Interviewer: The target is the flagellar transcriptional regulator FlhD from Cupriavidus, with this sequence: MTKPGQREDRMEHATPAGTAAEETASDLVGESLREITDLNLSYLLLVQRLMRENEPEALFRLGIERKVGRVLAALTPQQMVALARSNLVLCRFRLEDSMLVAALTGAEPLHALQNMHAAIVMAAQRG

The starting nanobody is: DVQLVESGGGLVQPGGSLRLSCAASESLFSIISLAWYRQGPGEQRELVAVIVSTGLSNYADSVKGRFTISRDNAKNMVYLLMSNLRPEDTAVYYCNRVGSTPWGQGTQVTVSS

Folding the sequences together gives this model.
């Protein structure tokens, strides 16, 4: 049966506005958590691909320590899924909050982003 | 909610190939992560392969090199191409969005001499 609901044409019954609003709010919260999981999985799979291809470059691009990168690269898919479902975005901005806010609220945000990229590169060279 | 329907299972001889399909409802298919799972007789359900919206993927060690997960966002489809099948690949295979419940009915794959 391709679509029983369509074939039966059982229209969804109208629900009270309060109930509909509650279901919509619950759906939005649940969807947000799934979106975080999607983002985390994309991040983790990127880590694994970059680490496999060129570890020093991966560590530089990701801004993570070697021990962390190697642990993440060794995760099984089941372990990655468990980690991704933590309900928290796993990656974060590489710069301190105050530096990031100052750069992005200035007159030329695009130029500030270029400067932040340079700062990240220079900081990585100090290690 | 994305509704997912598995198909393509069947009986195949060891060494054979099979392509499983997972059809998704119209929605946010192109941005979600999808995975194939399997559950053999008397076993717990295990993750077989995962694919994210960009097409990056990973596999359980038991199937690496033999199975390929892919997606066609234009058709809202995810596939699992299984090659060089072994009797231990016998299971019900499920497609699901990572982190979602409930599970579908799955599709039975039987690898037998």
């Amino acid at each position: 049966m391709t679509k029983p609901g369509q074939r039966e044409d059982r229209m969804e019954h109208a629900t009270p506005a309060g109930t509909a609003a509650e279901e919509t709010a619950s759906d939005l919260v649940g969807e947000s958590l799934r979106e975080i999981t999607d983002l985390n999985l994309s991040y983790l799979l990127l880590v694994q691909r970059l680490m496999r291809e060129n570890e020093p470059e991966a560590l530089f691009r990701l801004g993570i320590e070697r021990k962390v990168g190697r642990v993440l690269a060794a995760l099984t898919p089941q372990q990655m899924v468990a980690l991704a479902r933590s309900n928290l975005v796993l990656c974060r901005f590489r710069l301190e909050d105050s530096m990031l806010v100052a750069a992005l609220t200035g007159a030329e945000p695009l130029h500030a982003l270029q400067n932040m990229h340079a700062a990240i590169v220079m900081a990585a060279q100090r290690g | 909610d994305v509704q997912l329907v598995e198909s393509g299972g069947g009986l195949v001889q060891p060494g054979g190939s099979l392509r499983l399909s997972c059809a998704a409802s119209e929605s946010l298919f192109s941005i979600i992560s999808l995975a194939w799972y399997r559950q053999g007789p008397g076993e717990q359900r295990e993750l077989v392969a995962v694919i994210v919206s960009t097409g990056l993927s990973n596999y359980a060690d038991s199937v690496k090199g033999r199975f390929t997960i892919s997606r066609d966002n234009a058709k809202n489809m995810v596939y699992l191409l299984m090659s060089n099948l072994r009797p231990e690949d016998t299971a019900v295979y499920y497609c699901n969005r990572v982190g979602s419940t409930p599970w579908g009915q799955g599709t039975q794959v039987t690898v037998s001499s």

How does it sit?

Designer: It lies against the target's helices. Structures and binding effects here are all computed, not measured. Numbering runs sequentially along each chain.

In the binder's CDR1 loop, Ser33 hydrogen-bonds to target Asp38 through both backbone and side chain. In CDR2, Val52, Leu56 and Asn58 gather around target Leu45. In CDR3, Arg97 forms salt bridges with target Glu31 and Asp38, while Val98 meets target Leu41 and Val81. Framework Leu47 rests against target Pro77 and Gln78.

Interviewer: The first candidate carries S100N, in CDR3. What happens?

Designer: It is predicted to be tolerated, and the starting design stays. Binder Ser100 only grazes target Arg34, and asparagine finds no lasting partner, so little seems at stake. Binder Asn58 also loses contact with target Leu45.

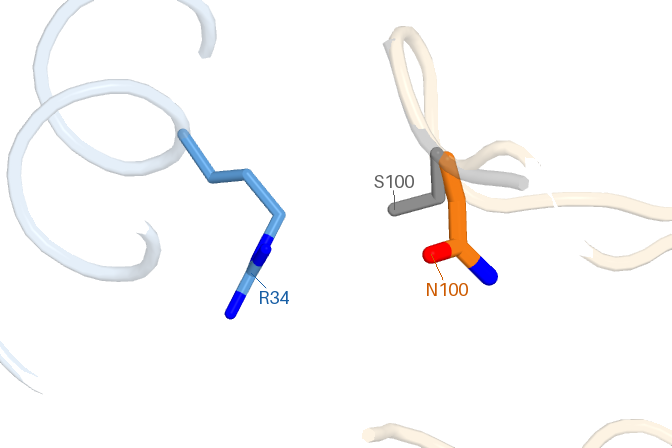
S100N beside target Arg34, with the old side chain gray, the new one orange and target residues blue. Each close-up shows one of several predicted models, with close polar atoms joined by dashes; the text follows the consensus of the predictions, so the two can differ.

Interviewer: What about V52Y, in CDR2?

Designer: That is a large predicted loss. Binder Val52 nestles against target Leu41, Ser42 and Leu45. The candidate cannot be placed reliably, but tyrosine's ring is probably too big for the space valine fills.

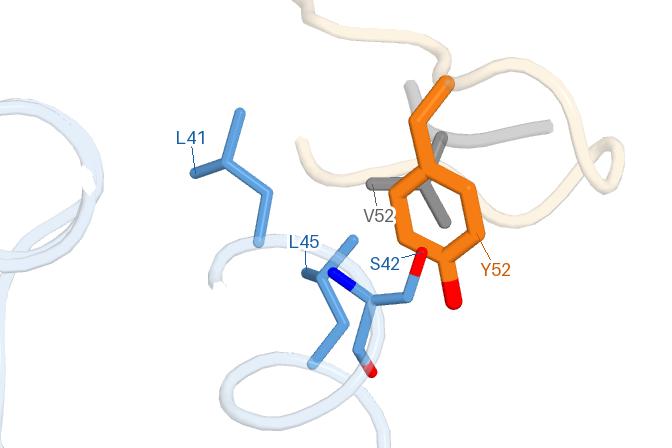
V52Y with target Leu41, Ser42 and Leu45.

Interviewer: And L56W, in the same loop?

Designer: It ranks worse. Binder Leu56 makes hydrophobic contact with target Leu45 and Leu46. Where tryptophan would settle is uncertain, though its broad, rigid ring may fit those leucines less well.

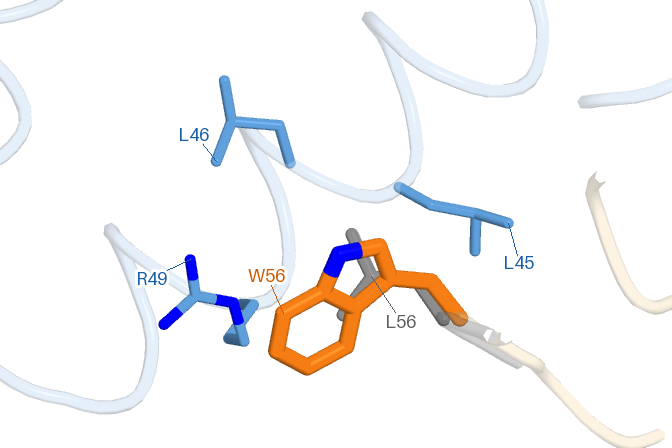
L56W with target Leu45, Leu46 and Arg49.

Interviewer: How do L56F and S100D fare together?

Designer: They are predicted to diminish binding. An aromatic ring replaces the leucine against target Leu45 and Leu46, and an acid replaces the serine near target Arg34. With no dependable structure, and neither swap tried alone, I cannot divide the blame.

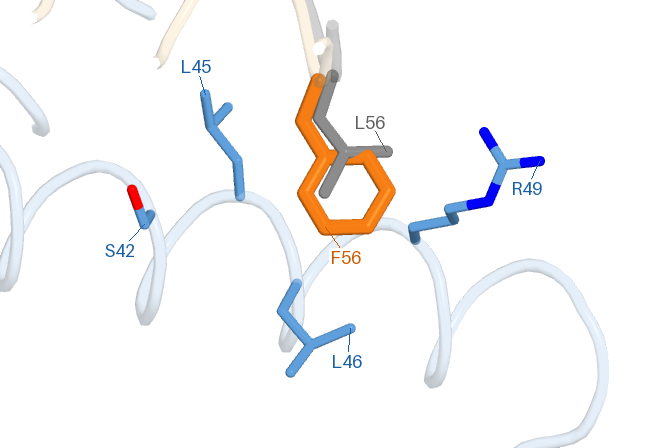
L56F with target Ser42, Leu45, Leu46 and Arg49.

Interviewer: What about S33K in CDR1 with N58E in CDR2?

Designer: This candidate ranks far worse, and its placement is unclear. Lysine removes the hydroxyl that bonds to target Asp38, even though it offers a complementary charge. Glutamate puts a charge where binder Asn58 touches target Leu45 and Pro77 and hydrogen-bonds to Gln48. Either could be responsible.

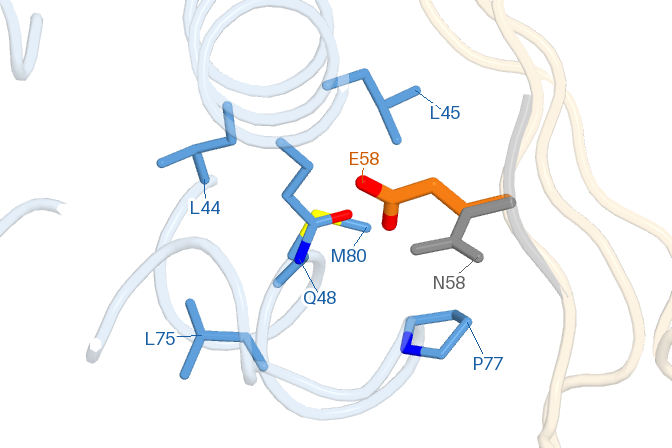
N58E laid onto the earlier design's pose, with target Leu45, Gln48 and Pro77.

Interviewer: And S33I alone?

Designer: It is predicted to be severely damaging. Isoleucine cannot reproduce serine's side-chain hydrogen bond to target Asp38, and it brings greasy bulk toward a charged group. That is a likely explanation, although no trustworthy pose confirms it.

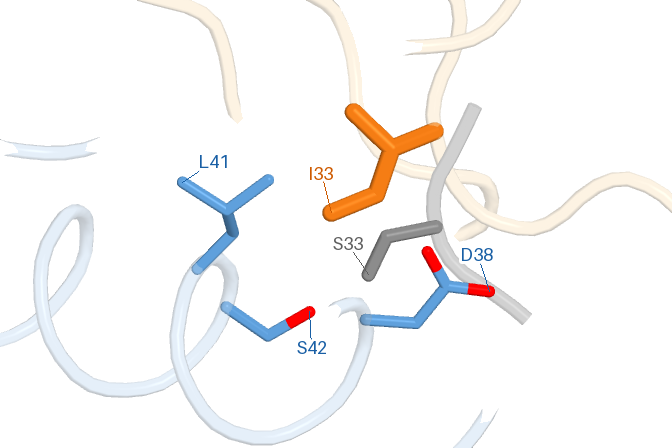
S33I with target Asp38, Leu41 and Ser42.

Interviewer: What does L56Q do?

Designer: It gives a predicted loss. The new contacts are unresolved, but polar glutamine is presumably a poorer partner than leucine for target Leu45 and Leu46. Given the aromatic swaps, both shape and hydrophobicity seem to matter here.

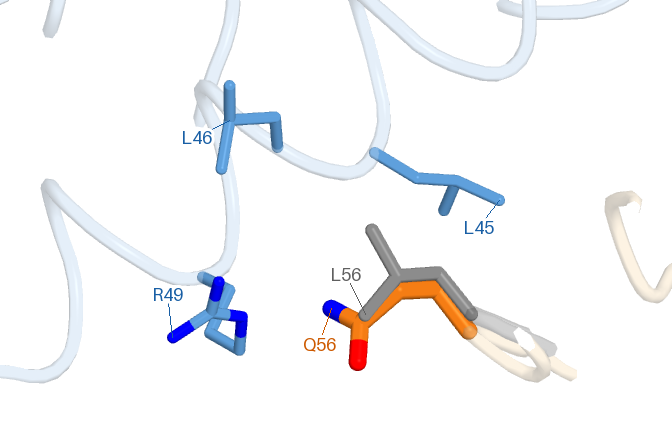
L56Q with target Leu45, Leu46 and Arg49.

Interviewer: How about V52F with S100F?

Designer: The pair is predicted to diminish binding sharply, with no clear docking position. Phenylalanine might crowd target Leu41, Ser42 and Leu45 where valine fits, echoing tyrosine. The other ring, replacing the serine near target Arg34, could also contribute.

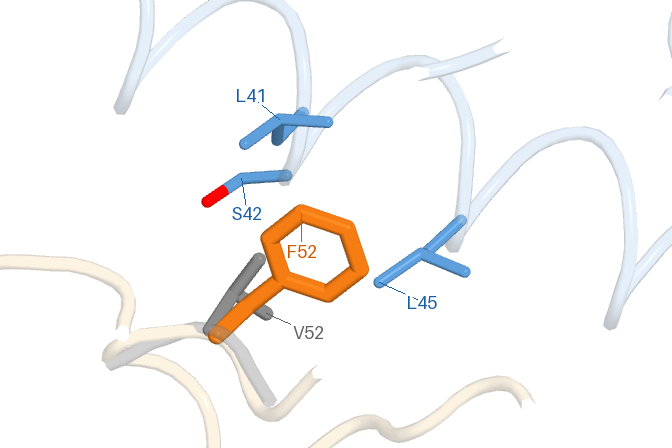
V52F laid onto the earlier design's pose, with target Leu41, Ser42 and Leu45.

Interviewer: And L28I with S33G, both in CDR1?

Designer: They rank worse, and the geometry is uncertain. Binder Leu28 only brushes target Glu31, whereas Ser33 bonds to target Asp38. Glycine lacks the hydroxyl and may loosen the loop, but its effect cannot be separated from that of L28I.

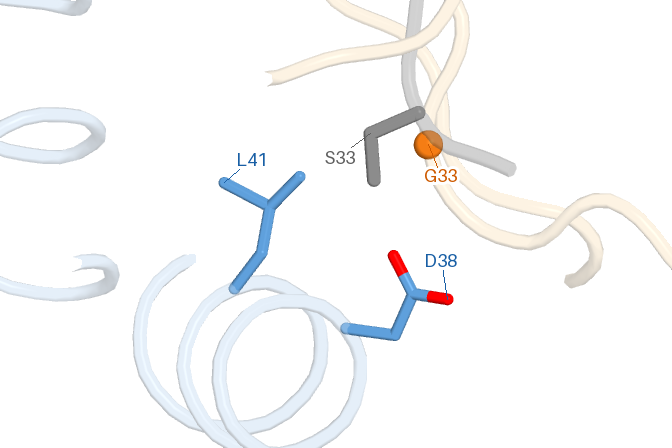
S33G with target Asp38 and Leu41.

Interviewer: What comes of N58H?

Designer: It ranks about level, so the starting design remains the best design so far. Histidine keeps contact with target Leu45 and Pro77, adds Met80, and trades the hydrogen bond to Gln48 for one to Leu75's backbone. Binder Leu56 loses target Leu46. These changes may cancel out.

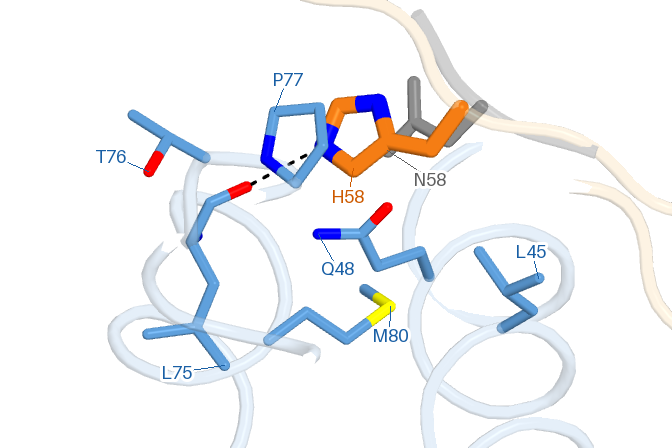
N58H with target Leu45, Gln48, Leu75, Pro77 and Met80.

Interviewer: And V52Q?

Designer: The predicted loss is large. No reliable arrangement emerges, but glutamine is longer and more polar than the valine against target Leu41, Ser42 and Leu45. Together with the aromatic swaps, this suggests a site suited to something compact and nonpolar.

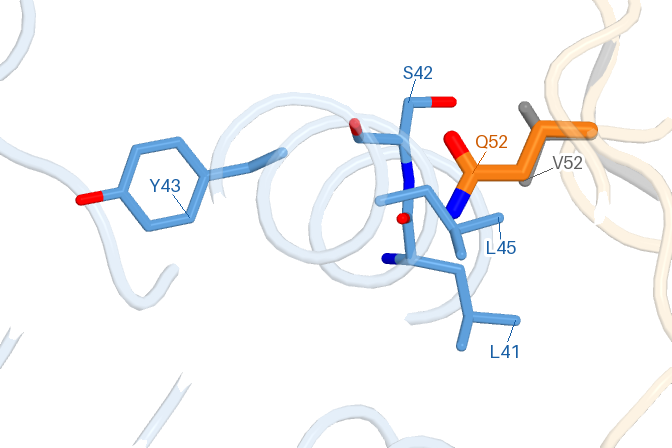
V52Q laid onto the earlier design's pose, with target Leu41, Ser42 and Leu45.

Interviewer: What about I31R, in CDR1?

Designer: It is predicted to be advantageous, and becomes the best design so far. Like isoleucine, the arginine only skims target Asp38. The binder shifts, and its Asn58 loses target Leu45. These contacts don't explain the gain, though a positive charge may suit this acidic stretch of helix.

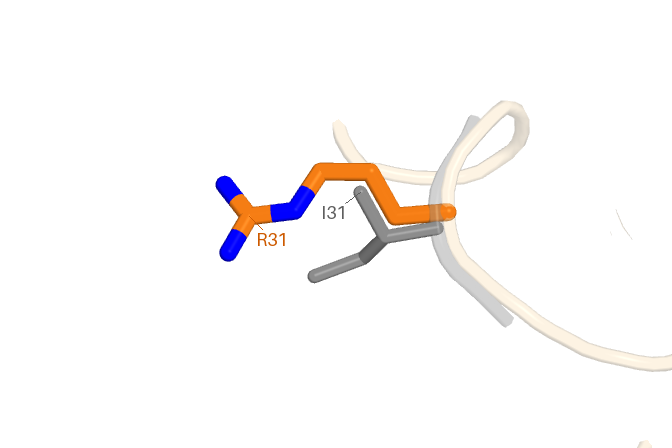
I31R, with no target residue close enough to be drawn.

Interviewer: With Arg31 in the binder, what does S53E in CDR2 do?

Designer: It is predicted to be tolerated, but is not kept. Binder Ser53 has only glancing contact with target Ser42. The pose moves and glutamate holds on to nothing consistently, which may be why it matters little.

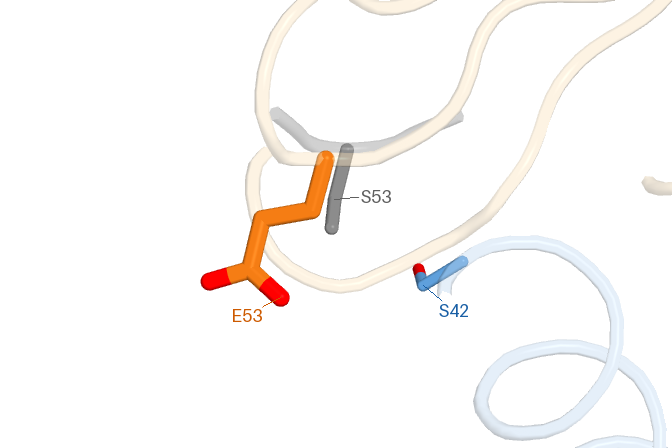
S53E with target Ser42.

Interviewer: And R97N, in CDR3?

Designer: That swap is predicted to boost binding, and is carried forward. Binder Arg97 has salt bridges to target Glu31 and Asp38, but also presses against the positively charged target Arg34. Asparagine gives up those bridges, stays against Arg34 and hydrogen-bonds to it.

As the binder resettles, its Val2 meets target Arg34, its Leu28 touches target Glu31, and its Arg31 forms a salt bridge with that same glutamate. Binder Leu56 loses target Leu46. Relieved repulsion and the new contacts plausibly outweigh the losses.

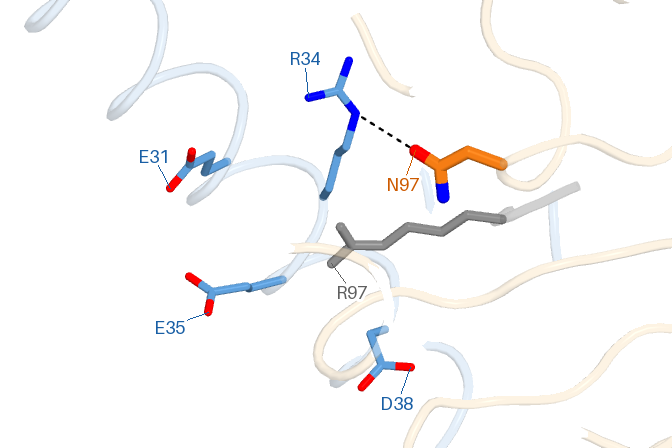
R97N with target Glu31, Arg34, Glu35 and Asp38.

Interviewer: What if the reversal R31I comes with G99D in CDR3?

Designer: That candidate ranks worse, so binder Arg31 stays. Isoleucine still touches target Glu35 but forfeits the salt bridges to Glu31 and Glu35. Binder Gly99 scarcely reaches target Arg85, whereas Asp99 bonds to it through the backbone and leans on target Arg34. Meanwhile binder Asn97 loses its hydrogen bond to Arg34, and binder Leu47 leaves target Pro77. The lost bridges are a plausible cause, but neither swap is isolated.

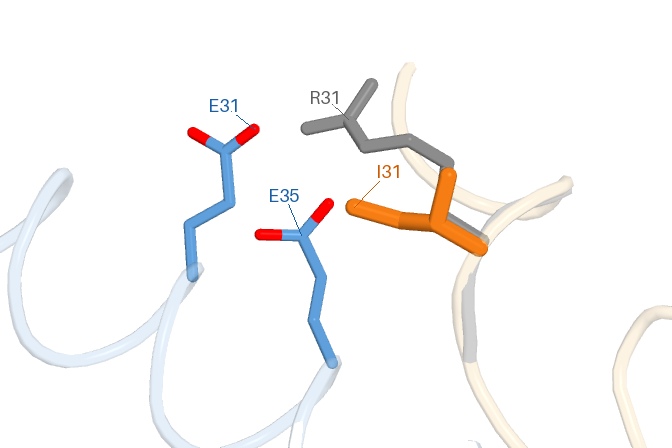
R31I with target Glu31 and Glu35.

Interviewer: How does Y59V, in CDR2, fare?

Designer: The ranking is essentially unchanged, and the swap is left behind. Either side chain only just reaches target Pro77, suggesting a peripheral position. Binder Asn58 loses target Leu45 and Met80, while binder Lys64 moves away from the like-charged target Arg52.

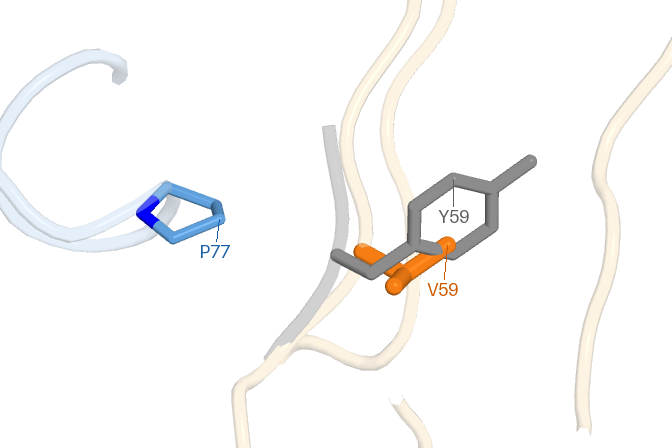
Y59V with target Pro77, the old binder laid onto the new pose.

Interviewer: What about N58S together with S100N?

Designer: They bring a predicted gain, and both enter the best design so far. Binder Ser58 keeps target Pro77 but gives up Leu45, Met80 and the hydrogen bond to Gln48. Binder Asn100 hydrogen-bonds to target Arg85, which serine merely grazes. Elsewhere, binder Asp1 gains a salt bridge with target Arg34, binder Leu28 reaches target Glu35, and binder Lys64 leaves target Arg52.

S100N alone is neutral in the starting design, but the surroundings now differ, so neither swap gets sole credit.

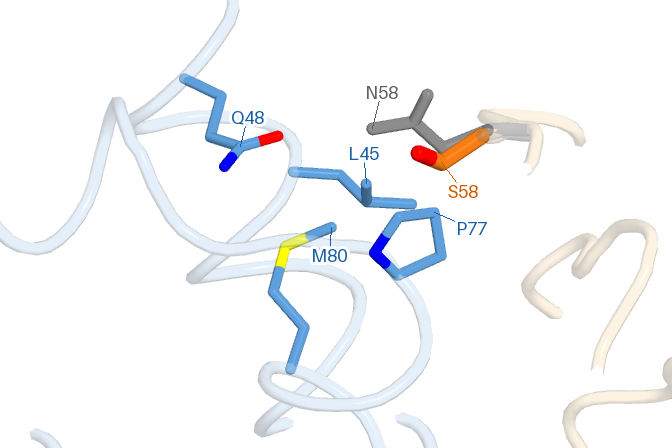
N58S with target Leu45, Gln48, Pro77 and Met80.

Interviewer: And S58G?

Designer: It ranks about the same, so serine stays. Glycine trades serine's contact with target Pro77 for a faint touch on Pro77 and Leu45. Binder Leu56 regains target Leu46 and binder Val98 regains target Leu41, perhaps compensating.

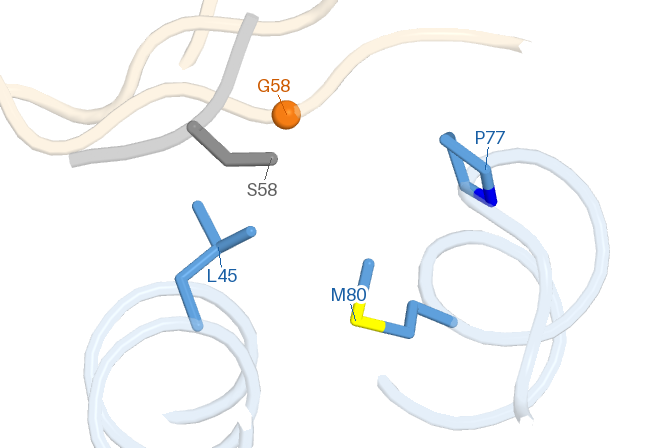
S58G with target Leu45, Pro77 and Met80.

Interviewer: Which design is best overall?

Designer: The one carrying I31R, N58S, R97N and S100N. It ranks far better than the start, and its predicted interface is moderately confident. Its sequence is: DVQLVESGGGLVQPGGSLRLSCAASESLFSRISLAWYRQGPGEQRELVAVIVSTGLSSYADSVKGRFTISRDNAKNMVYLLMSNLRPEDTAVYYCNNVGNTPWGQGTQVTVSS

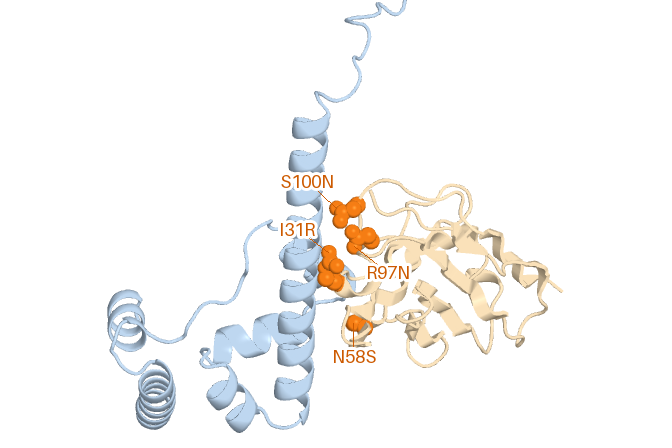
The whole final complex, with the target pale blue, the binder pale orange and side chains that differ from the start as orange spheres.

Interviewer: So what does this target want from a binder?

Designer: The predictions favor a small hydrogen-bonding serine at binder position 33, facing target Asp38, which binder Ser53 also bonds to in the final design. Around target Leu41 and Leu45, they favor aliphatic side chains: compact valine at binder position 52 and leucine at 56. Binder Leu47 and Val98 add nonpolar contact with target Pro77 and Val81.

Around that core, they favor matching the target's charges, with arginine at binder position 31 near target Glu31 and Glu35, and neutral asparagine at 97 against target Arg34. Binder Asn100, reaching target Arg85, is favored in combination with Ser58, although position 58 accepts varied side chains.

They argue against bulk at binder position 33, aromatic or long polar side chains at 52 and 56, and a positive charge at 97 beside target Arg34, even one that makes salt bridges.